# Reshaping a nanobody's interface with a HEAT repeat protein

The target was a HEAT repeat protein from Planctomycetota: MNPSEIKSMIGRLASPDGVVRERARQALVDSKGEEVMVALIASLDDRRHQVRWEAAKALSEIGDSAASSPLVHAMDDSDSDVAWVAAEGVAGMGEDGLSAVLGGLIRSSRSGEFHRVAHHALKEFSRRGIRRDVVKFVMNALEGAEPKLSGPVATYKAMRQMDVPRLAP

The starting nanobody, numbered sequentially along its chain, was: DVQLVESGGGLVQAGGSLRLSCAASGFTLDDYSLYWGRQAPGKGREWVSGIFGRGGSTAYASSVKGRFTISRDNAKNTLYLQMNNLKPEDTALYYCARIDVDLGIKIYWGQGTQVTVSS

A model of the two together, with the target as the first chain:
């Protein structure tokens, strides 16, 4: 897909017509090129929540773990549907996705919504067999009485056990 | 006018390091998504690394992850790419780009800076 076609398809992600949005998303997913990935990641910062949702959904369907850190950022979205779809996307990205979620939990005086969707992603990692030992430890802290206090501590310990590199801010 | 000017390229031995700069003018750097791309002789453009959105989340191509670090200095209105443990396959013209999303996707390119890694 050439740059002009990518621009056109990204523009259609803002359409009020759901069929138009879905067709455009599918065309972007089927193309999978480098410029498609860059355009979709950039679109996670669009002012319109509809475009952010479609971009997160497309990145999830592509499944390239290069989007892990951007998707974790989108888990803090003010729109709960965007945050949820971002969490589902990163949950499909293996250990790279897990590392990104753990990094987000450490940095965070994050919202309760971020913790809710992060917990969902951790459940998916566990279900898929991704580092269940680490995931269970972090989930227990998030389910505790003060998850904003116990979550970051448990996450730091988990990352040391995984030898996970620090993530850039 | 939007301008992006790359510098810091050159000849370096394999295993060496370089730091590329992208000086921006005509806009405030931290308001936009920005990335580094490269083009090797006889090959298409390849995405290298980006810094995206208001939160400044970073992403890297798998070929450079762990070796390259993207950053920005808002006071100098400058984007950086720190390249460590360089390999001959990193030889390319490196360019920075700004991505606008609110007007449909529009990309502003720099002219590029040459990086040559000798074995």
């Amino acid at each position: 897909m050439n740059p002009s076609e990518i621009k056109s398809m990204i523009g259609r992600l803002a359409s009020p017509d759901g069929v138009v949005r879905e067709r455009a998303r599918q065309a972007l997913v089927d193309s999978k090129g480098e410029e498609v990935m860059v355009a979709l990641i950039a679109s996670l910062d669009d002012r319109r929540h509809q475009v952010r949702w479609e971009a997160a959904k497309a990145l999830s369907e592509i499944g390239d773990s290069a989007a892990s850190s951007p998707l974790v950022h989108a888990m803090d979205d003010s729109d709960s549907d965007v945050a949820w779809v971002a969490a589902e996307g990163v949950a499909g990205m293996g250990e790279d996705g897990l590392s990104a979620v753990l990094g987000g939990l450490i940095r965070s005086s994050r919202s309760g919504e971020f913790h809710r969707v992060a917990h969902h992603a951790l459940k998916e990692f566990s279900r898929r067999g991704i580092r269940r030992d680490v995931v269970k430890f972090v989930m227990n802290a998030l389910e505790g009485a003060e998850p904003k206090l116990s979550g970051p501590v448990a996450t730091y310990k988990a990352m040391r056990q995984m030898d996970v590199p620090r993530l850039a801010p | 006018d939007v301008q992006l000017v790359e510098s810091g390229g050159g000849l370096v031995q394999a295993g060496g390091s370089l730091r590329l700069s992208c000086a921006a003018s005509g806009f405030t750097l931290d308001d936009y998504s920005l990335y580094w791309g490269r083009q090797a002789p006889g090959k298409g453009r390849e995405w290298v690394s980006g810094i995206f959105g208001r939160g400044g989340s970073t992403a890297y191509a798998s070929s450079v992850k762990g070796r390259f670090t993207i950053s920005r200095d808002n006071a100098k209105n400058t984007l950086y790419l720190q390249m460590n443990n360089l390999k001959p396959e990193d030889t390319a013209l490196y360019y920075c780009a700004r991505i606008d999303v609110d007007l449909g996707i529009k990309i502003y390119w720099g002219q590029g800076t040459q990086v040559t890694v000798s074995s």

All structures and binding effects described here were computed, not measured.

## CDR2 and CDR3 against the target's helices

R54Y in the nanobody was predicted to weaken binding greatly relative to the starting design, the initial reference. In CDR2, R54 had only grazed target D45, yet the tyrosine mutant could not be placed reliably on the target. Losing a positive charge near an aspartate may have mattered.

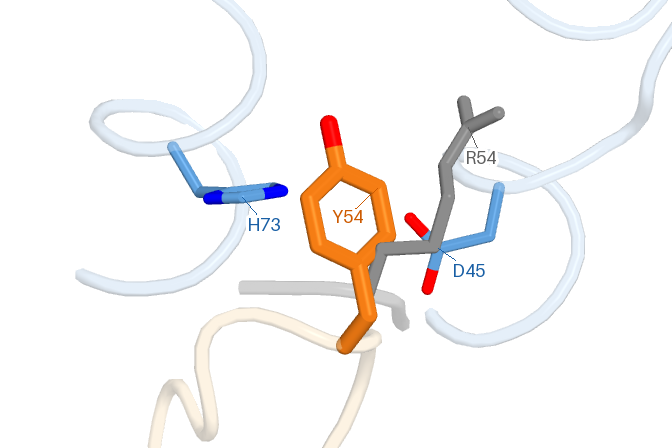
R54Y near target D45 and H73, with the old side chain gray, the new one orange and target residues blue. Dashes in these pictures mark polar contacts in a single prediction; only those that persist from model to model count as bonds in the text.

With F52Y introduced, binding was expected to fall sharply. F52, also in CDR2, had rested on target V38, I41 and A42, and the mutant had no convincing binding mode. Tyrosine adds only a hydroxyl, which this nonpolar patch probably could not accommodate.

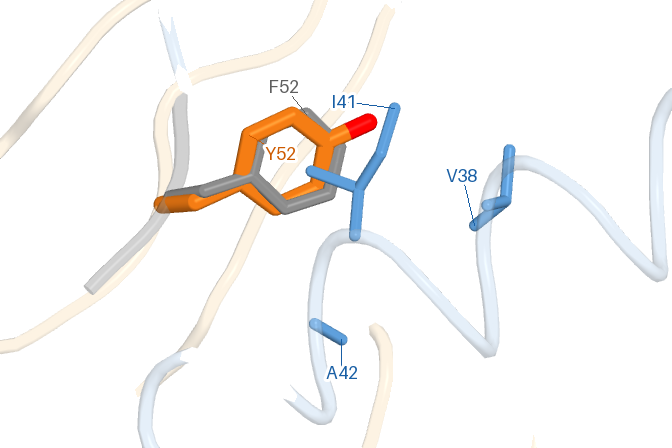
F52Y beside target V38, I41 and A42.

G55A/G56V/I105P versus the reference gave the reference the predicted advantage. In CDR2, A55 leaned on target H73, V56 made no lasting contact, and the T58 backbone gained a hydrogen bond to target S69. In CDR3, P105 kept isoleucine's partners, target K7, I10 and A39, while nanobody F52 lost target V38. All three mutations restrict the backbone, so loop strain was a possible cause.

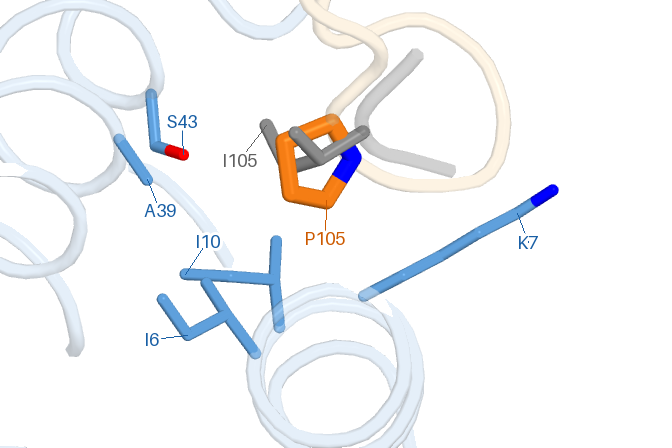
I105P among target I6, K7, I10, A39 and S43.

Under S33I/F52V/A59Q, the modelled interaction was strongly disfavored, and no dependable complex emerged. Previously, S33 in CDR1 had brushed target A42, and A59 in CDR2 had sat against target P70. Removing the F52 ring plausibly left a gap, though either enlarged side chain could also have interfered.

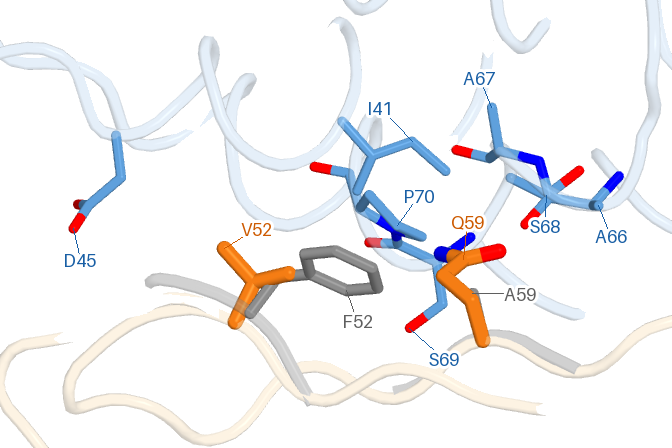
A59Q and F52V laid onto the reference pose, near target I41, D45, A66, S69 and P70.

I99Y in CDR3 weakened predicted binding. Tyrosine kept isoleucine's contacts with target V38 and A42 and added A39. Elsewhere, nanobody W47 reached target I41 and F52 lost target V38. The larger ring may have disturbed the neighboring fit, despite touching more of the target.

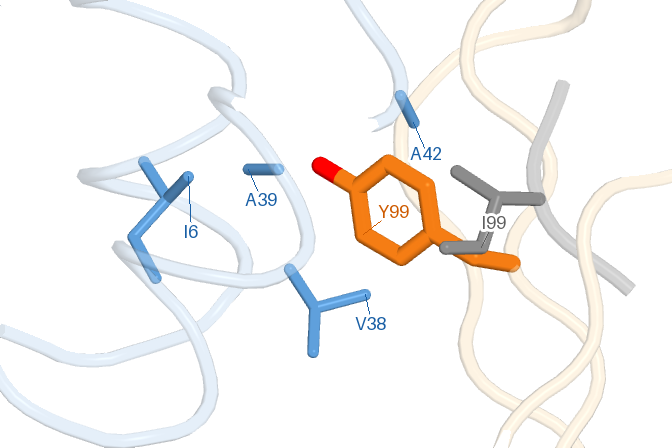
I99Y against target I6, V38, A39 and A42.

When S33M/G55S/S57M was introduced, computed binding dropped steeply. The original small residues had lightly touched the target: S33 at A42, G55 at H73, and S57 at S69, P70 and H73. The mutant found no trustworthy placement, perhaps because these sites lacked room for the added bulk.

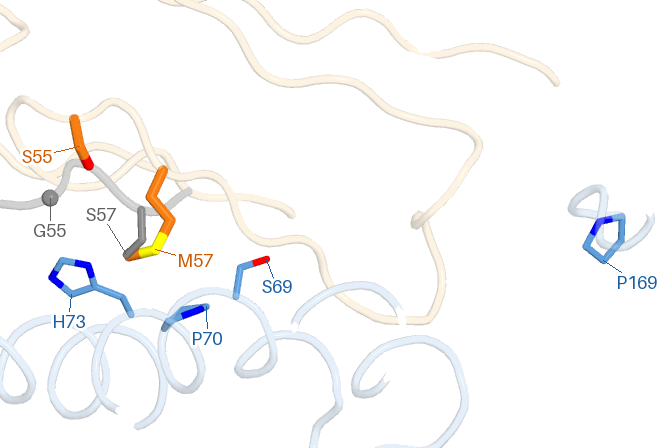
S57M and G55S near target S69, P70, H73 and P169.

Between A59V and the reference, predicted binding favored the reference. Valine met target P70 just as alanine had, but nanobody F52 slipped off target V38. A branched side chain here may have nudged CDR2 out of position.

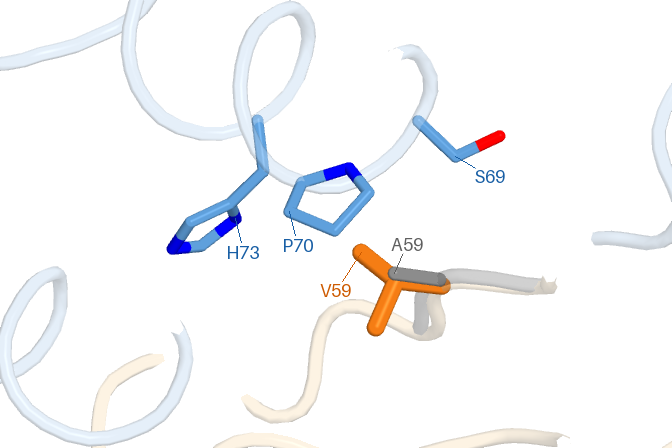
A59V near target S69, P70 and H73, with the old binder laid onto the new pose.

With I105E, the interaction was predicted to be far poorer. Isoleucine had nestled among target K7, I10 and A39, whereas the glutamate mutant had no reliable pose. Despite the lysine, this site seemed to call for nonpolar packing, which the long carbon stem of a lysine can also support.

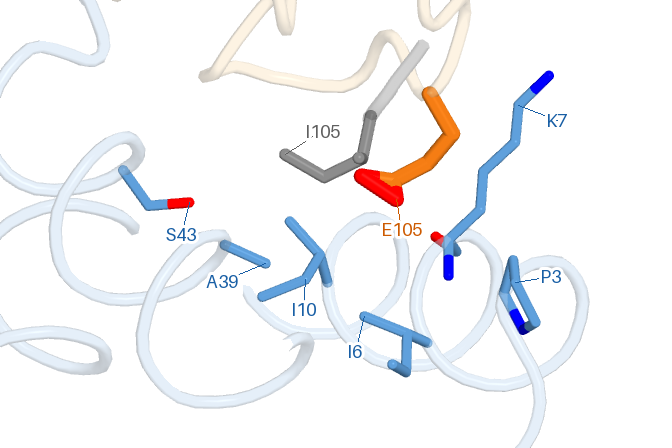
I105E laid onto the reference pose, near target I6, K7, I10 and A39.

F52S/G56R/I99F greatly weakened modelled binding and left the complex uncertain. G56 had made no stable contact, but F52 and I99 had both covered target V38 and A42. Shrinking one and enlarging the other probably spoiled that shared packing, although no single mutation could be blamed.

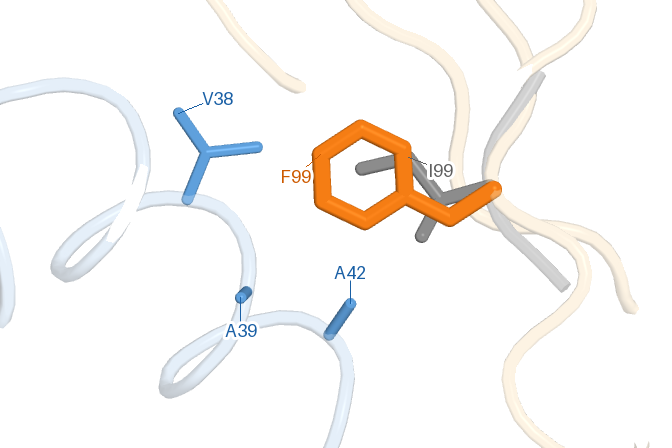
I99F laid onto the reference pose, beside target V38, A39 and A42.

Once G53L/S57T/I105Y was introduced, binding was expected to improve, and this mutant became the reference. Y105 retained target K7, I10 and A39 and extended to I6. T57 packed against target S69 and H73, hydrogen bonding to the histidine, while L53, like glycine, only skimmed target D45.

Nanobody R54 also settled against target D45, though it approached the similarly charged target R52. F52 again lost target V38, so that loss alone could hardly explain the earlier setbacks. Broader packing by Y105 was a plausible benefit, but the three mutations came together.

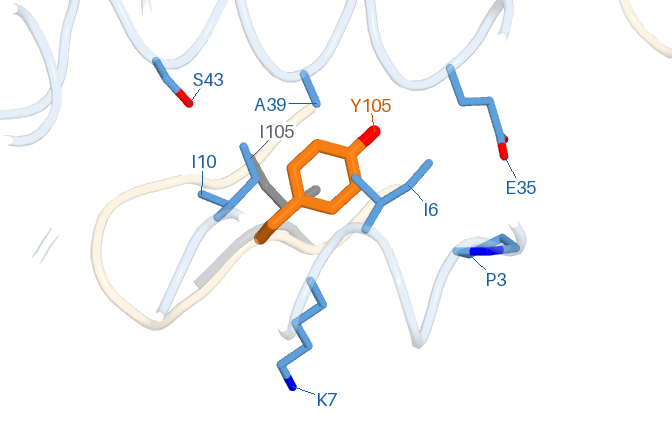
I105Y among target P3, I6, K7, I10, E35, A39 and S43.

## Side-chain size along the two loops

Y105W versus the new reference left the predicted advantage with the reference. Tryptophan held on to target I6, K7 and A39 but lost I10. Its larger double ring apparently matched this surface less well than tyrosine did.

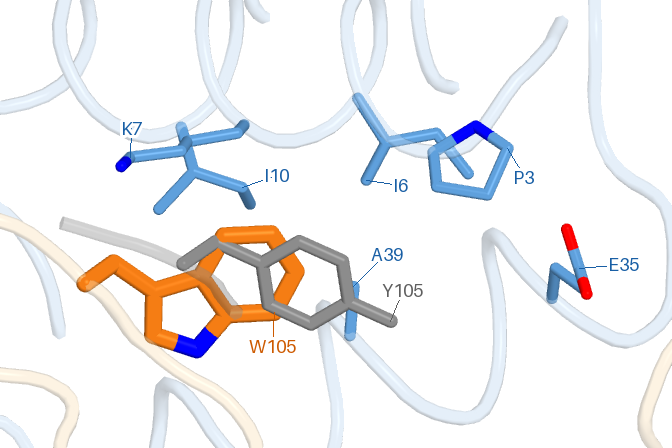
Y105W near target I6, K7, I10 and A39.

Under V101A, the computed interaction was disfavored. This CDR3 valine had pressed against target A42, whereas alanine only just reached A42 and D46. Trimming two methyl groups likely loosened a small hydrophobic contact.

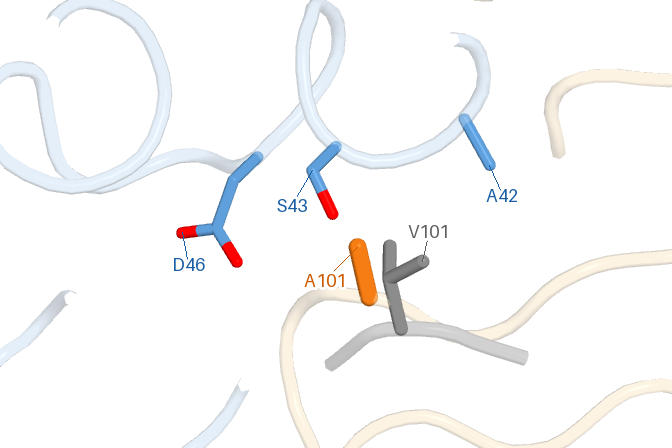
V101A beside target A42, S43 and D46.

T57S, which restored the starting serine, strengthened predicted binding and was carried forward. Serine kept the hydrogen bond to target H73 but gave up threonine's packing on target S69 and H73, and nanobody R45 lost a salt bridge to target E35. These losses did not explain the gain. The result did suggest that the earlier triple mutant owed its advantage to G53L, I105Y or both.

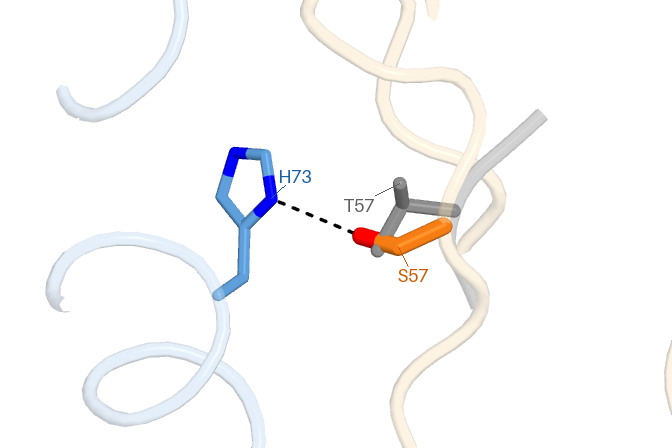
T57S beside target H73, with the old binder laid onto the new pose.

## The loops and the adjoining framework

With I107T introduced into CDR3, binding was predicted to improve, and the mutation joined the reference. Isoleucine had grazed target V38; threonine made no persistent contact, and the nanobody shifted. Its CDR1 residue Y35 moved from target A42 to V38, while framework W47 traded target I41 and P70 for E34 and M37. The benefit was probably indirect, arising from this reseating.

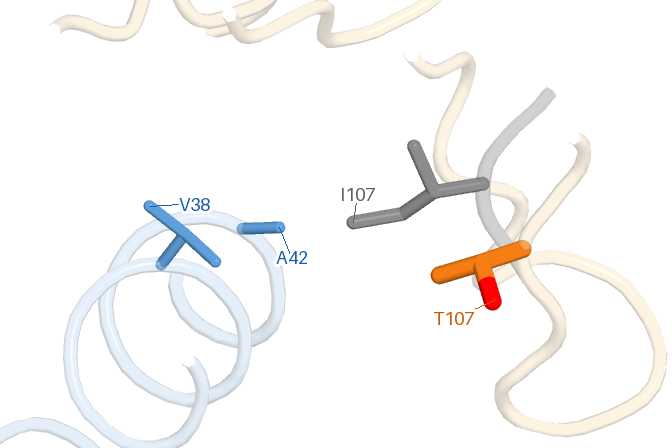
I107T near target V38 and A42.

Compared with that reference, V101T came out behind in modelled binding. Threonine, similar in shape to valine but polar, still lay against target A42. Elsewhere, nanobody W47 lost target M37, R54 lost target A74, and Y95 lost its hydrogen bond to target E35. Together with V101A, this suggested that both valine's bulk and its nonpolar character mattered.

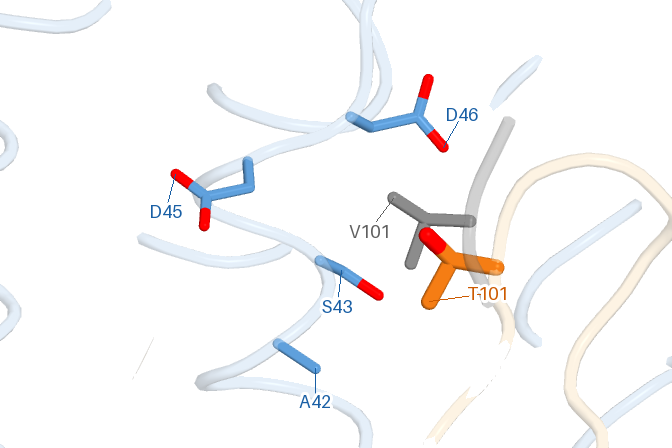
V101T near target A42, S43, D45 and D46.

Under Y35K/L53R/G55T, the predicted interaction was heavily disfavored. K35 replaced tyrosine's hydrogen bond to target E35 with a salt bridge and still touched target V38. R53 exchanged leucine's packing on target D45 for hydrogen bonds involving the backbones, T55 leaned on target H73, and Y105 gained a hydrogen bond to target E35.

However, nanobody E46, W47 and R54 lost their packing against target E34, M37 and H73, respectively. Polar groups pay a price for shedding water, and the new bonds may not have covered both that cost and the lost packing.

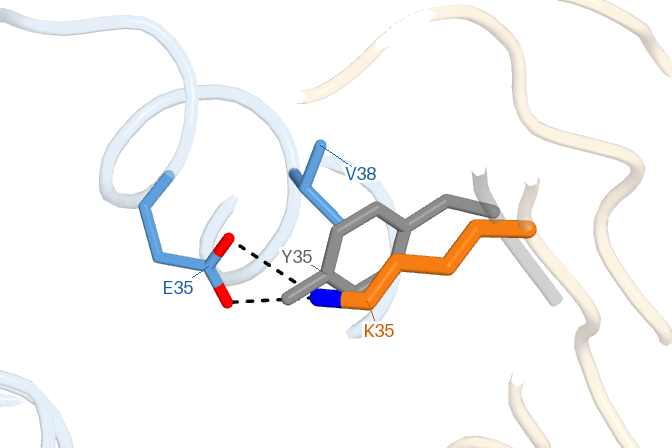
Y35K beside target E35 and V38.

Y105R sharply weakened computed binding. Tyrosine had spanned target I6, K7, I10 and A39, but the arginine mutant could not be positioned with confidence. Repulsion from target K7 was possible, yet glutamate had also fared badly here, pointing to a mostly hydrophobic site that suited neither charge.

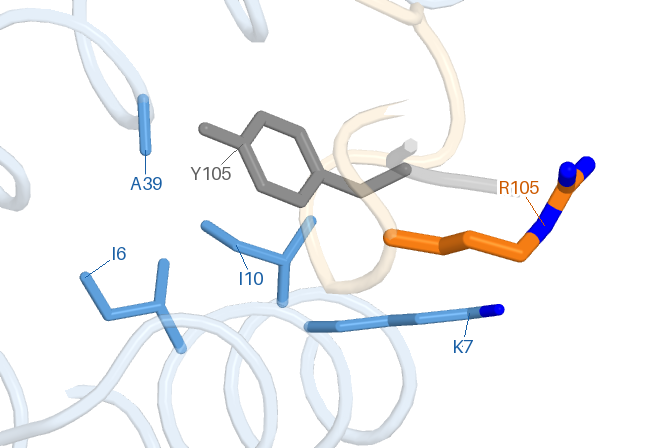
Y105R laid onto the reference pose, among target I6, K7, I10 and A39.

## The interface as a whole

The best design carried G53L/I105Y/I107T and ranked far above the start in predicted binding: DVQLVESGGGLVQAGGSLRLSCAASGFTLDDYSLYWGRQAPGKGREWVSGIFLRGGSTAYASSVKGRFTISRDNAKNTLYLQMNNLKPEDTALYYCARIDVDLGYKTYWGQGTQVTVSS

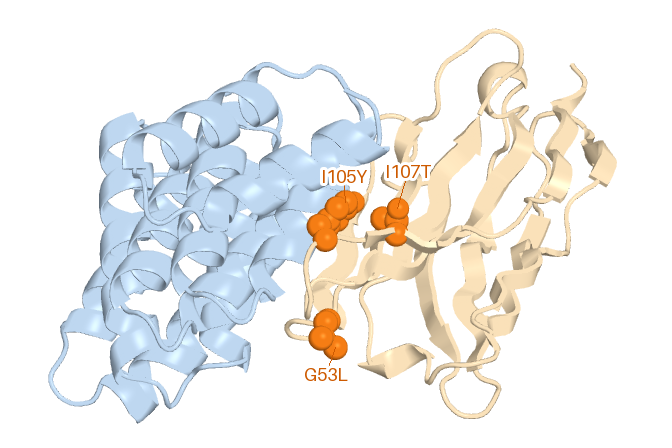
The final complex, with the target pale blue, the nanobody pale orange and side chains that differ from the start as orange spheres.

The predictions favored a closely fitted hydrophobic center over target V38, I41 and A42. On the nanobody, that meant phenylalanine at 52, isoleucine at 99 and valine at 101, supported by Y35 and W47. The patch around target I6, K7, I10 and A39 preferred an uncharged residue at nanobody position 105, where tyrosine outperformed tryptophan.

Around that center, the models favored small residues at 57 and 59, near target P70 and H73, and threonine over isoleucine at 107. In the best design, L53 rested on target D45, and R54 packed against target H73 and A74 while pairing with D77. Target E35 accepted hydrogen bonds from nanobody Y35 and Y95 and again formed a salt bridge with R45, while framework K65 paired with target D96.

The predictions argued against charge at 105, an added hydroxyl at 52, a smaller or polar residue at 101, extra bulk at 57, 59 or 99, and tyrosine in place of R54. Above all, they favored a snug nonpolar fit over simply adding contacts.